Binding a DUF5615 domain-containing protein with a minibinder

This site on a DUF5615 domain-containing protein from unclassified Aureispira poses a problem of mixed chemistry. An exposed strand lies among loops and helices, with acidic, basic and hydrophobic side chains close together, and a binder has to compensate for the water it displaces from the polar groups.

Target sequence: MPHKFIAYRAVDSELIAAMRSNQHEVYYATELDADTSEEALCQKANGERYILLTGDKAFAQELYENQRIQFGLMLVDVREENVHARAKVVLDAIDENQDQLIGNFATVTKQSVRLKVIQGA

Starting minibinder, 94 residues: NNPFPYKQVGIVPMEKLSPKKAERFIRKSKKAIKKFEGKGLRITLSRLVDKDGNETAVFHVAAPSKSYEALIEKFLKLIDEILEKVEAGPENAD

A model of the two together, with the target as the first chain:
Amino acid sequence: MPHKFIAYRAVDSELIAAMRSNQHEVYYATELDADTSEEALCQKANGERYILLTGDKAFAQELYENQRIQFGLMLVDVREENVHARAKVVLDAIDENQDQLIGNFATVTKQSVRLKVIQGA
Amino acid sequence: NNPFPYKQVGIVPMEKLSPKKAERFIRKSKKAIKKFEGKGLRITLSRLVDKDGNETAVFHVAAPSKSYEALIEKFLKLIDEILEKVEAGPENAD
Repeated sequence: MPHKFIAYRAVDSELIAAMRSNQHEVYYATELDADTSEEALCQKANGERYILLTGDKAFAQELYENQRIQFGLMLVDVREENVHARAKVVLDAIDENQDQLIGNFATVTKQSVRLKVIQGA
Repeated sequence: NNPFPYKQVGIVPMEKLSPKKAERFIRKSKKAIKKFEGKGLRITLSRLVDKDGNETAVFHVAAPSKSYEALIEKFLKLIDEILEKVEAGPENAD
């Protein structure tokens, strides 16, 4: 069951490639509109039902706290030096938790997936 | 009327643990639960088994308000640390 993702801020290209190879629809933000503002990007994610994927913890927290993302938000926080091993952790988390990604802020670590309900969604 | 409306979920795959290590992880996690419930959280632990027999521990953490977010994060970080130590430790540690 493929999901739609927008990757923005601190997302490994190896993860994007691995997601695409596993039939997940994912775009870099610049692929969708090279000049899009951050606000327009968030509006697109919400309106067109993309999960926003980021590796930037402070950015993810700000998006969550200010209710800027309403469809789905995923923070990648995997402390693993091998980029392919990091990608596998994230892919496994997506595949194992597919029904819980929508409407949630998911934080993926090496050990666990943590979910918080997006308020106002 | 729910006095604990602020919720977070921690989902911990246990498939890398032997059955003995899985039980050790659960036992240590229950001790952590008691400690953090004493600090004002409410925590339910569920064990889910898939069709292949792989087990997942699910921690439903509830708090009175968002002001407890740092405490919830401390709890979930402790669970991650317990998993890491149990996975790395000897098979018969106790």

All structures and outcomes here come from computation, not from laboratory measurement. Each round mutates the binder, starting from the best design so far and comparing the result with it.

Round 1. What does Q8D do in the binder's first strand? Prediction: It ranks far worse and is dropped. Q8 rests against target K116, but the mutant cannot be placed reliably on the target. Aspartate's short reach and poor fit to strands may outweigh any attraction to the lysine.

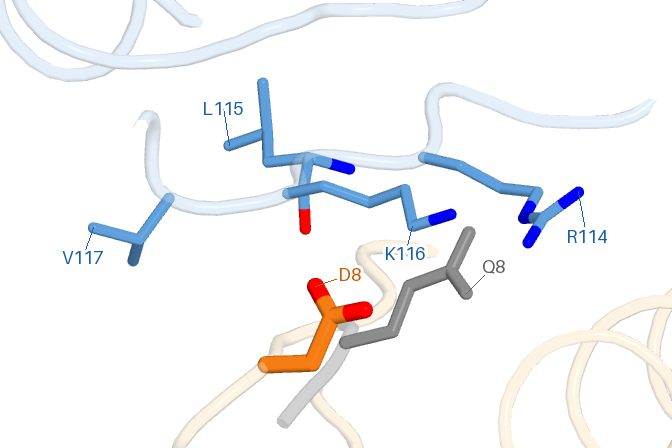
Q8D, with the old side chain in gray, the new one in orange and target R114, L115, K116 and V117 in blue. Each close-up shows one of several predicted models, with close polar atoms joined by dashes; the description keeps to bonds found in a majority of the models.

Round 2. How do V9I and I11S fare in the same strand? Prediction: The pair comes out far behind and is discarded. Binder V9 and I11 form backbone hydrogen bonds with target L115 and V113, respectively, and I11 also leans on L115. The mutant has no dependable docking position. Losing that hydrophobic contact is a plausible cause, though neither mutation is isolated.

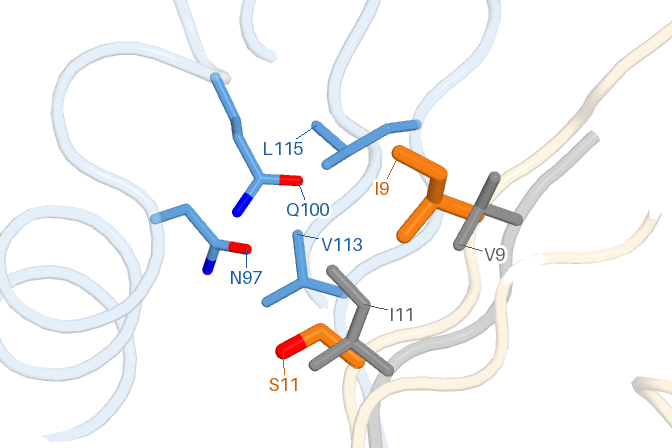
V9I and I11S beside target N97, Q100, V113 and L115.

Round 3. What about V12Q, further along the strand? Prediction: It is predicted to diminish binding greatly, so valine stays. V12 only grazes target Q111 and S112, and the mutant's placement is uncertain. Such light contacts do not explain the loss; valine may help the strand hold its shape.

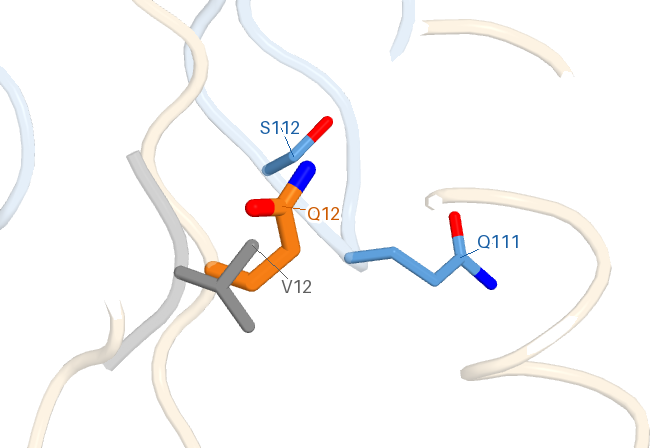
V12Q near target Q111 and S112.

Round 4. What follows from G10A in the strand with E15K in a loop? Prediction: The variant ranks better and becomes the best design so far. Binder E15 faces a like charge in target E96, whereas K15 forms a salt bridge with it. A10 brushes target R114 as well as V113. Elsewhere, binder L76 gains a backbone hydrogen bond to target R114, and binder E69 no longer lies near target E65. Charge pairing probably helps, but the mutations arrive together.

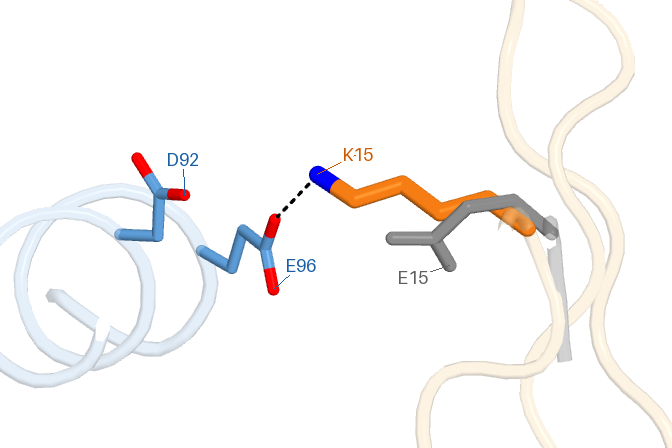
E15K with target D92 and E96.

Round 5. What if K15E restores the glutamate while A10 remains? Prediction: The complex is predicted to be strongly destabilized, and K15 is kept. The salt bridge to target E96 reverts to a meeting of negative charges. This isolates position 15 and supports charge as the explanation.

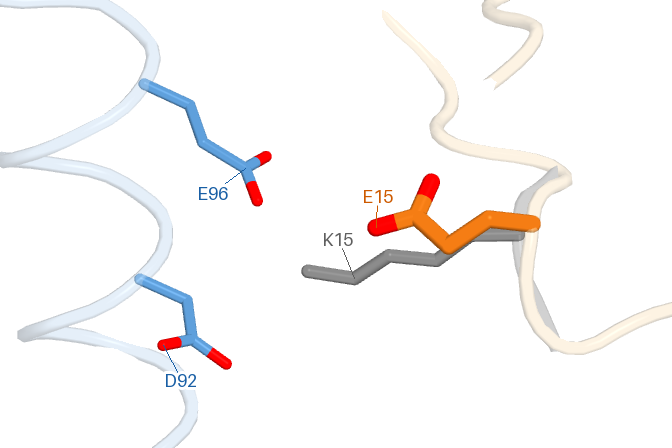
K15E with target D92 and E96.

Round 6. How does the strand respond to I11W? Prediction: It ranks far worse, so I11 remains. Tryptophan keeps the backbone bond to target V113 and both touches and hydrogen-bonds to target Q100, but lacks isoleucine's contact with target L115. The large ring probably fits this spot less well.

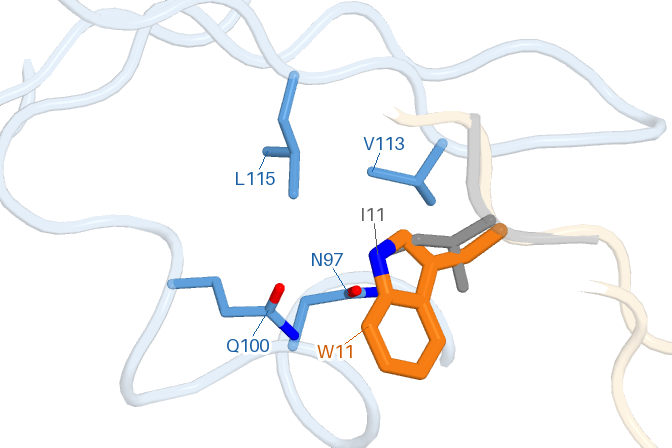
I11W among target N97, Q100, V113 and L115.

Round 7. What happens with Q8W in the strand and D80T in the second helix? Prediction: The pair comes out behind and is set aside. W8 lies against target K116, as Q8 does. T80 still touches target Q111 but gives up aspartate's hydrogen bonds to target T109 and S112 and its salt bridge to R114. Binder L76 also loses its bond to target R114. These losses may outweigh new contacts from binder V9 and E84, although Q8W could contribute.

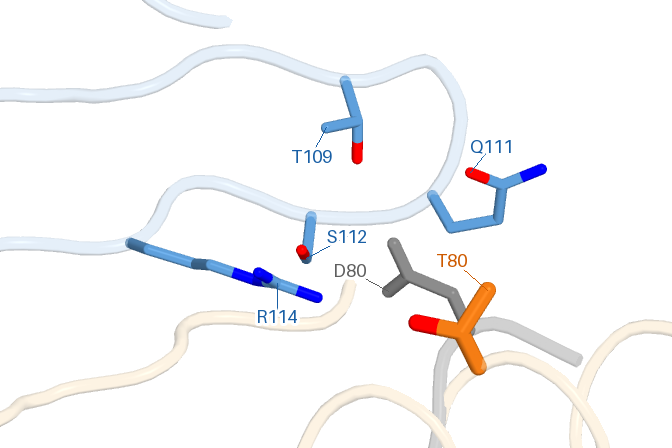
D80T beside target T109, Q111, S112 and R114.

Round 8. And D80N alone? Prediction: A large drop in binding is expected, and D80 stays. Asparagine is similar in size but neutral, and retains only the contact with target Q111. Binder E69 picks up target R114 while L76 loses its bond there. The carboxylate at position 80 appears to organize this polar cluster.

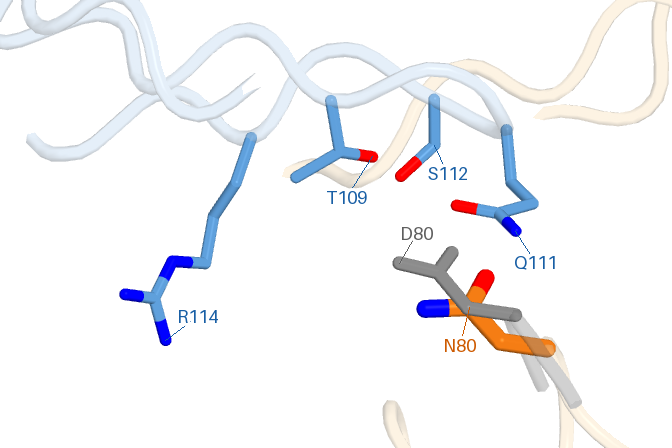
D80N beside target T109, Q111, S112 and R114.

Round 9. Where do A10Q and D80P together land? Prediction: They come out far behind, and neither is kept. Q10 gains a hydrogen bond to target S112, but P80 keeps only the contact with target Q111. Proline may also distort the helix. New salt bridges from binder K15 and E73 to target D92 and R114, respectively, apparently cannot compensate.

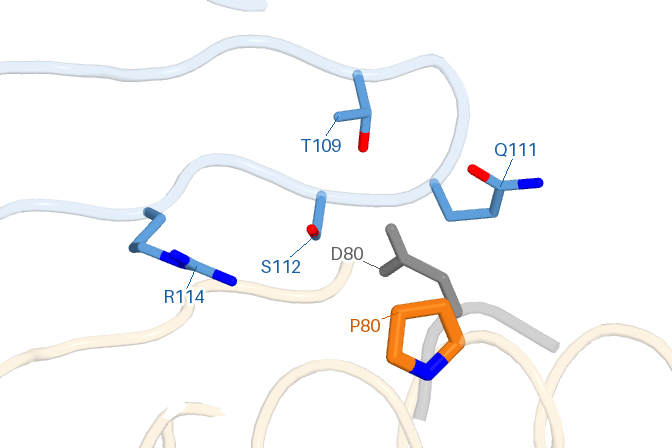
D80P beside target T109, Q111, S112 and R114.

Round 10. What is the effect of L83H in the second helix? Prediction: It is predicted to boost binding and is carried forward. Both side chains sit against target Q111, so the contacts do not explain the gain. A polar ring may suit that glutamine better than leucine does.

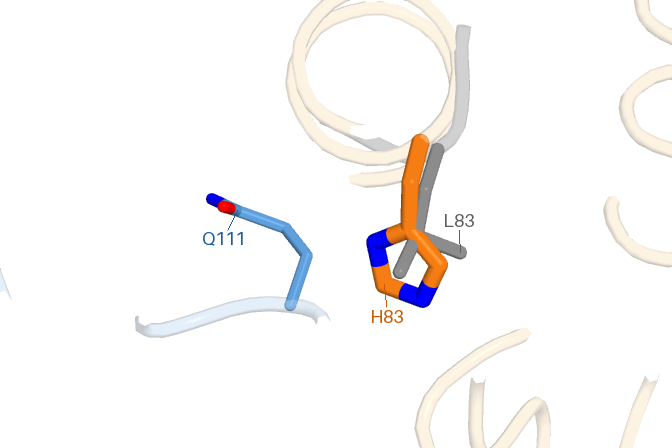
L83H next to target Q111.

Round 11. How does K77D fare on the same helix? Prediction: It comes out ahead and joins the best design so far. K77 sits near the positive target K57, whereas D77 forms a salt bridge with target R114. The reversal probably both relieves repulsion and adds attraction.

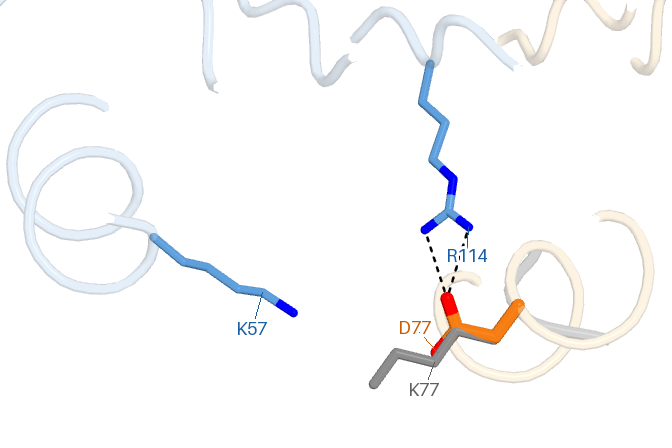
K77D with target K57 and R114.

Round 12. What do D80Q and H83T do together? Prediction: They are predicted to destabilize the complex substantially and are dropped. Q80 hydrogen-bonds to target T109 and R114, but the salt bridge and the bond to target S112 disappear. T83 still touches target Q111, while binder E73 loses a salt bridge to target K57. The missing charge is again a likely cause, though H83T may share responsibility.

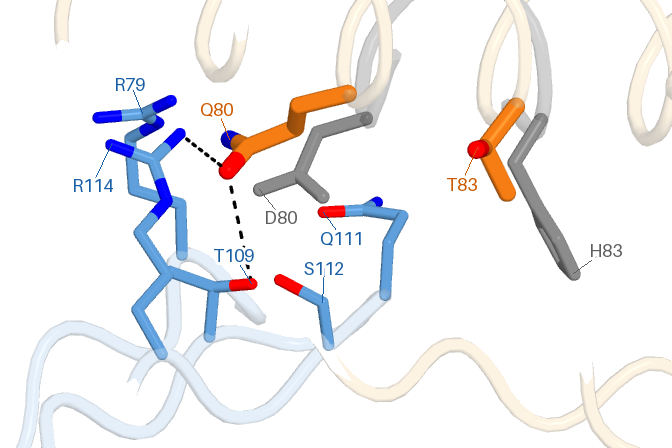
D80Q and H83T with target R79, T109, Q111, S112 and R114.

Round 13. What comes of A10I in the strand? Prediction: The ranking is essentially unchanged, so A10 stays. Alanine just skims target V113 and R114, while isoleucine presses against target S112 and R114. The added contact brings no evident benefit.

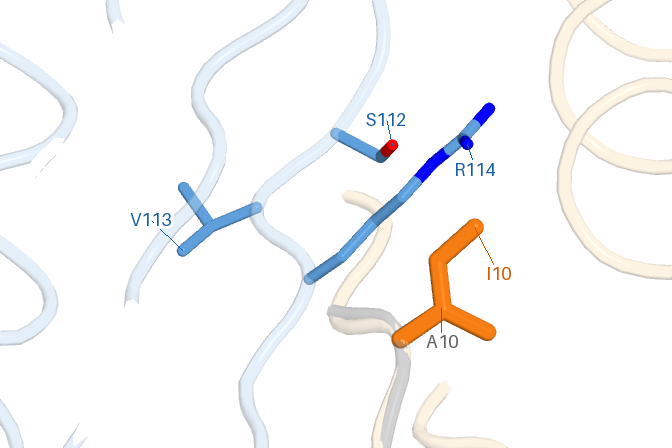
A10I near target S112, V113 and R114.

Round 14. How about V9W with H83Y? Prediction: The variant comes out about level and is not adopted. W9 keeps the backbone bond to target L115, hydrogen-bonds to target Q100 and spreads across target N104 and L115 to V117. Y83 meets target Q111, as histidine does. Either the broader contact adds little or the mutations offset each other.

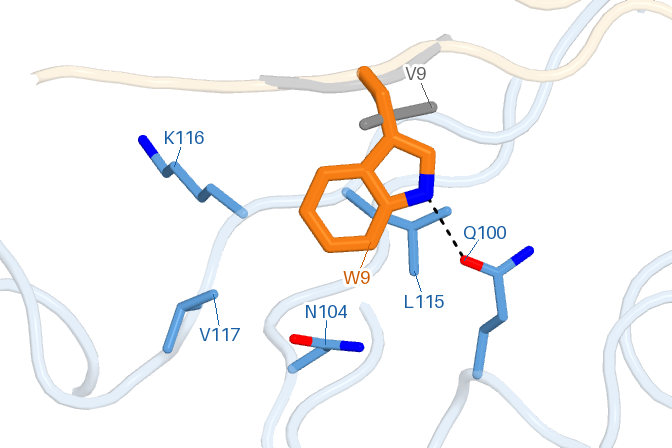
V9W among target Q100, N104, L115, K116 and V117.

Round 15. What results from A10F and H83N? Prediction: The pair ranks worse and is discarded. F10 lies against target S112 and R114, and N83 keeps the contact with target Q111. However, target R114 loses its bonds to binder L76 and D77 while gaining one to Q8, and binder E73 parts from target K57. The ring may displace the arginine, but its effect is not isolated.

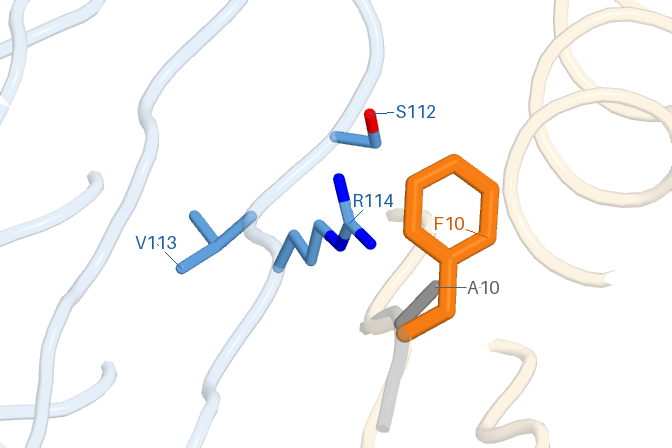
A10F near target S112, V113 and R114.

Round 16. What if V9S in the strand accompanies E69A in the second helix? Prediction: Computed binding is about the same, and neither is kept. S9 preserves the backbone bond to target L115, which needs no particular side chain. A69 forfeits the salt bridge to target K116, suggesting that this pairing contributes little.

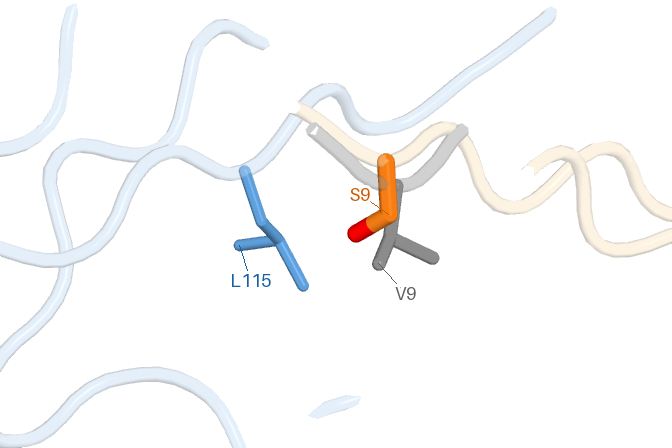
V9S next to target L115.

Round 17. What does K66L do in the second helix? Prediction: It ranks about equally, so K66 remains. The salt bridge to target E65 vanishes, and leucine finds no lasting partner. That bridge may barely repay the cost of shedding water.

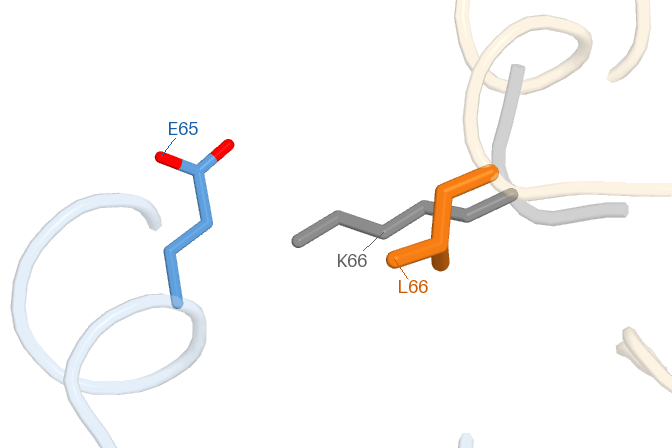
K66L near target E65.

The best design overall is that of round 11. It carries G10A, E15K, K77D and L83H, ranks far better than the start and has a confidently modelled interface.

Final sequence: NNPFPYKQVAIVPMKKLSPKKAERFIRKSKKAIKKFEGKGLRITLSRLVDKDGNETAVFHVAAPSKSYEALIEKFLDLIDEIHEKVEAGPENAD

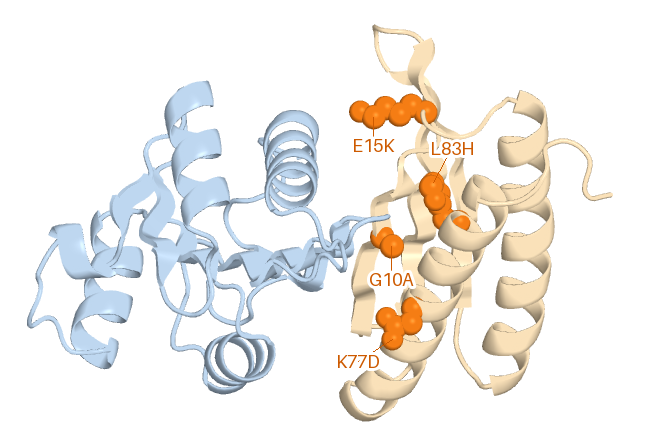
The final complex, with the target in pale blue, the binder in pale orange and side chains that differ from the start as orange spheres.

What does this target want from a binder? The predictions favor a strand that pairs with target L115 and V113 through the backbone of positions 9 and 11, with glutamine at 8 and branched hydrophobic residues at 11 and 12. They also favor matched charges: aspartate at 80 for target T109, S112 and R114, another at 77 for target R114, and lysine at 15 for target E96. Histidine is preferred to leucine at 83. Position 9 appears tolerant, alanine suffices at 10, and the salt bridges from 66 and 69 each seem dispensable.

The predictions argue against removing the charge at 80, placing like charges opposite target E96 or K57, and using aspartate at 8, tryptophan at 11 or glutamine at 12. Serine at 11 and phenylalanine at 10 are also suspect, though each is tested only alongside another mutation.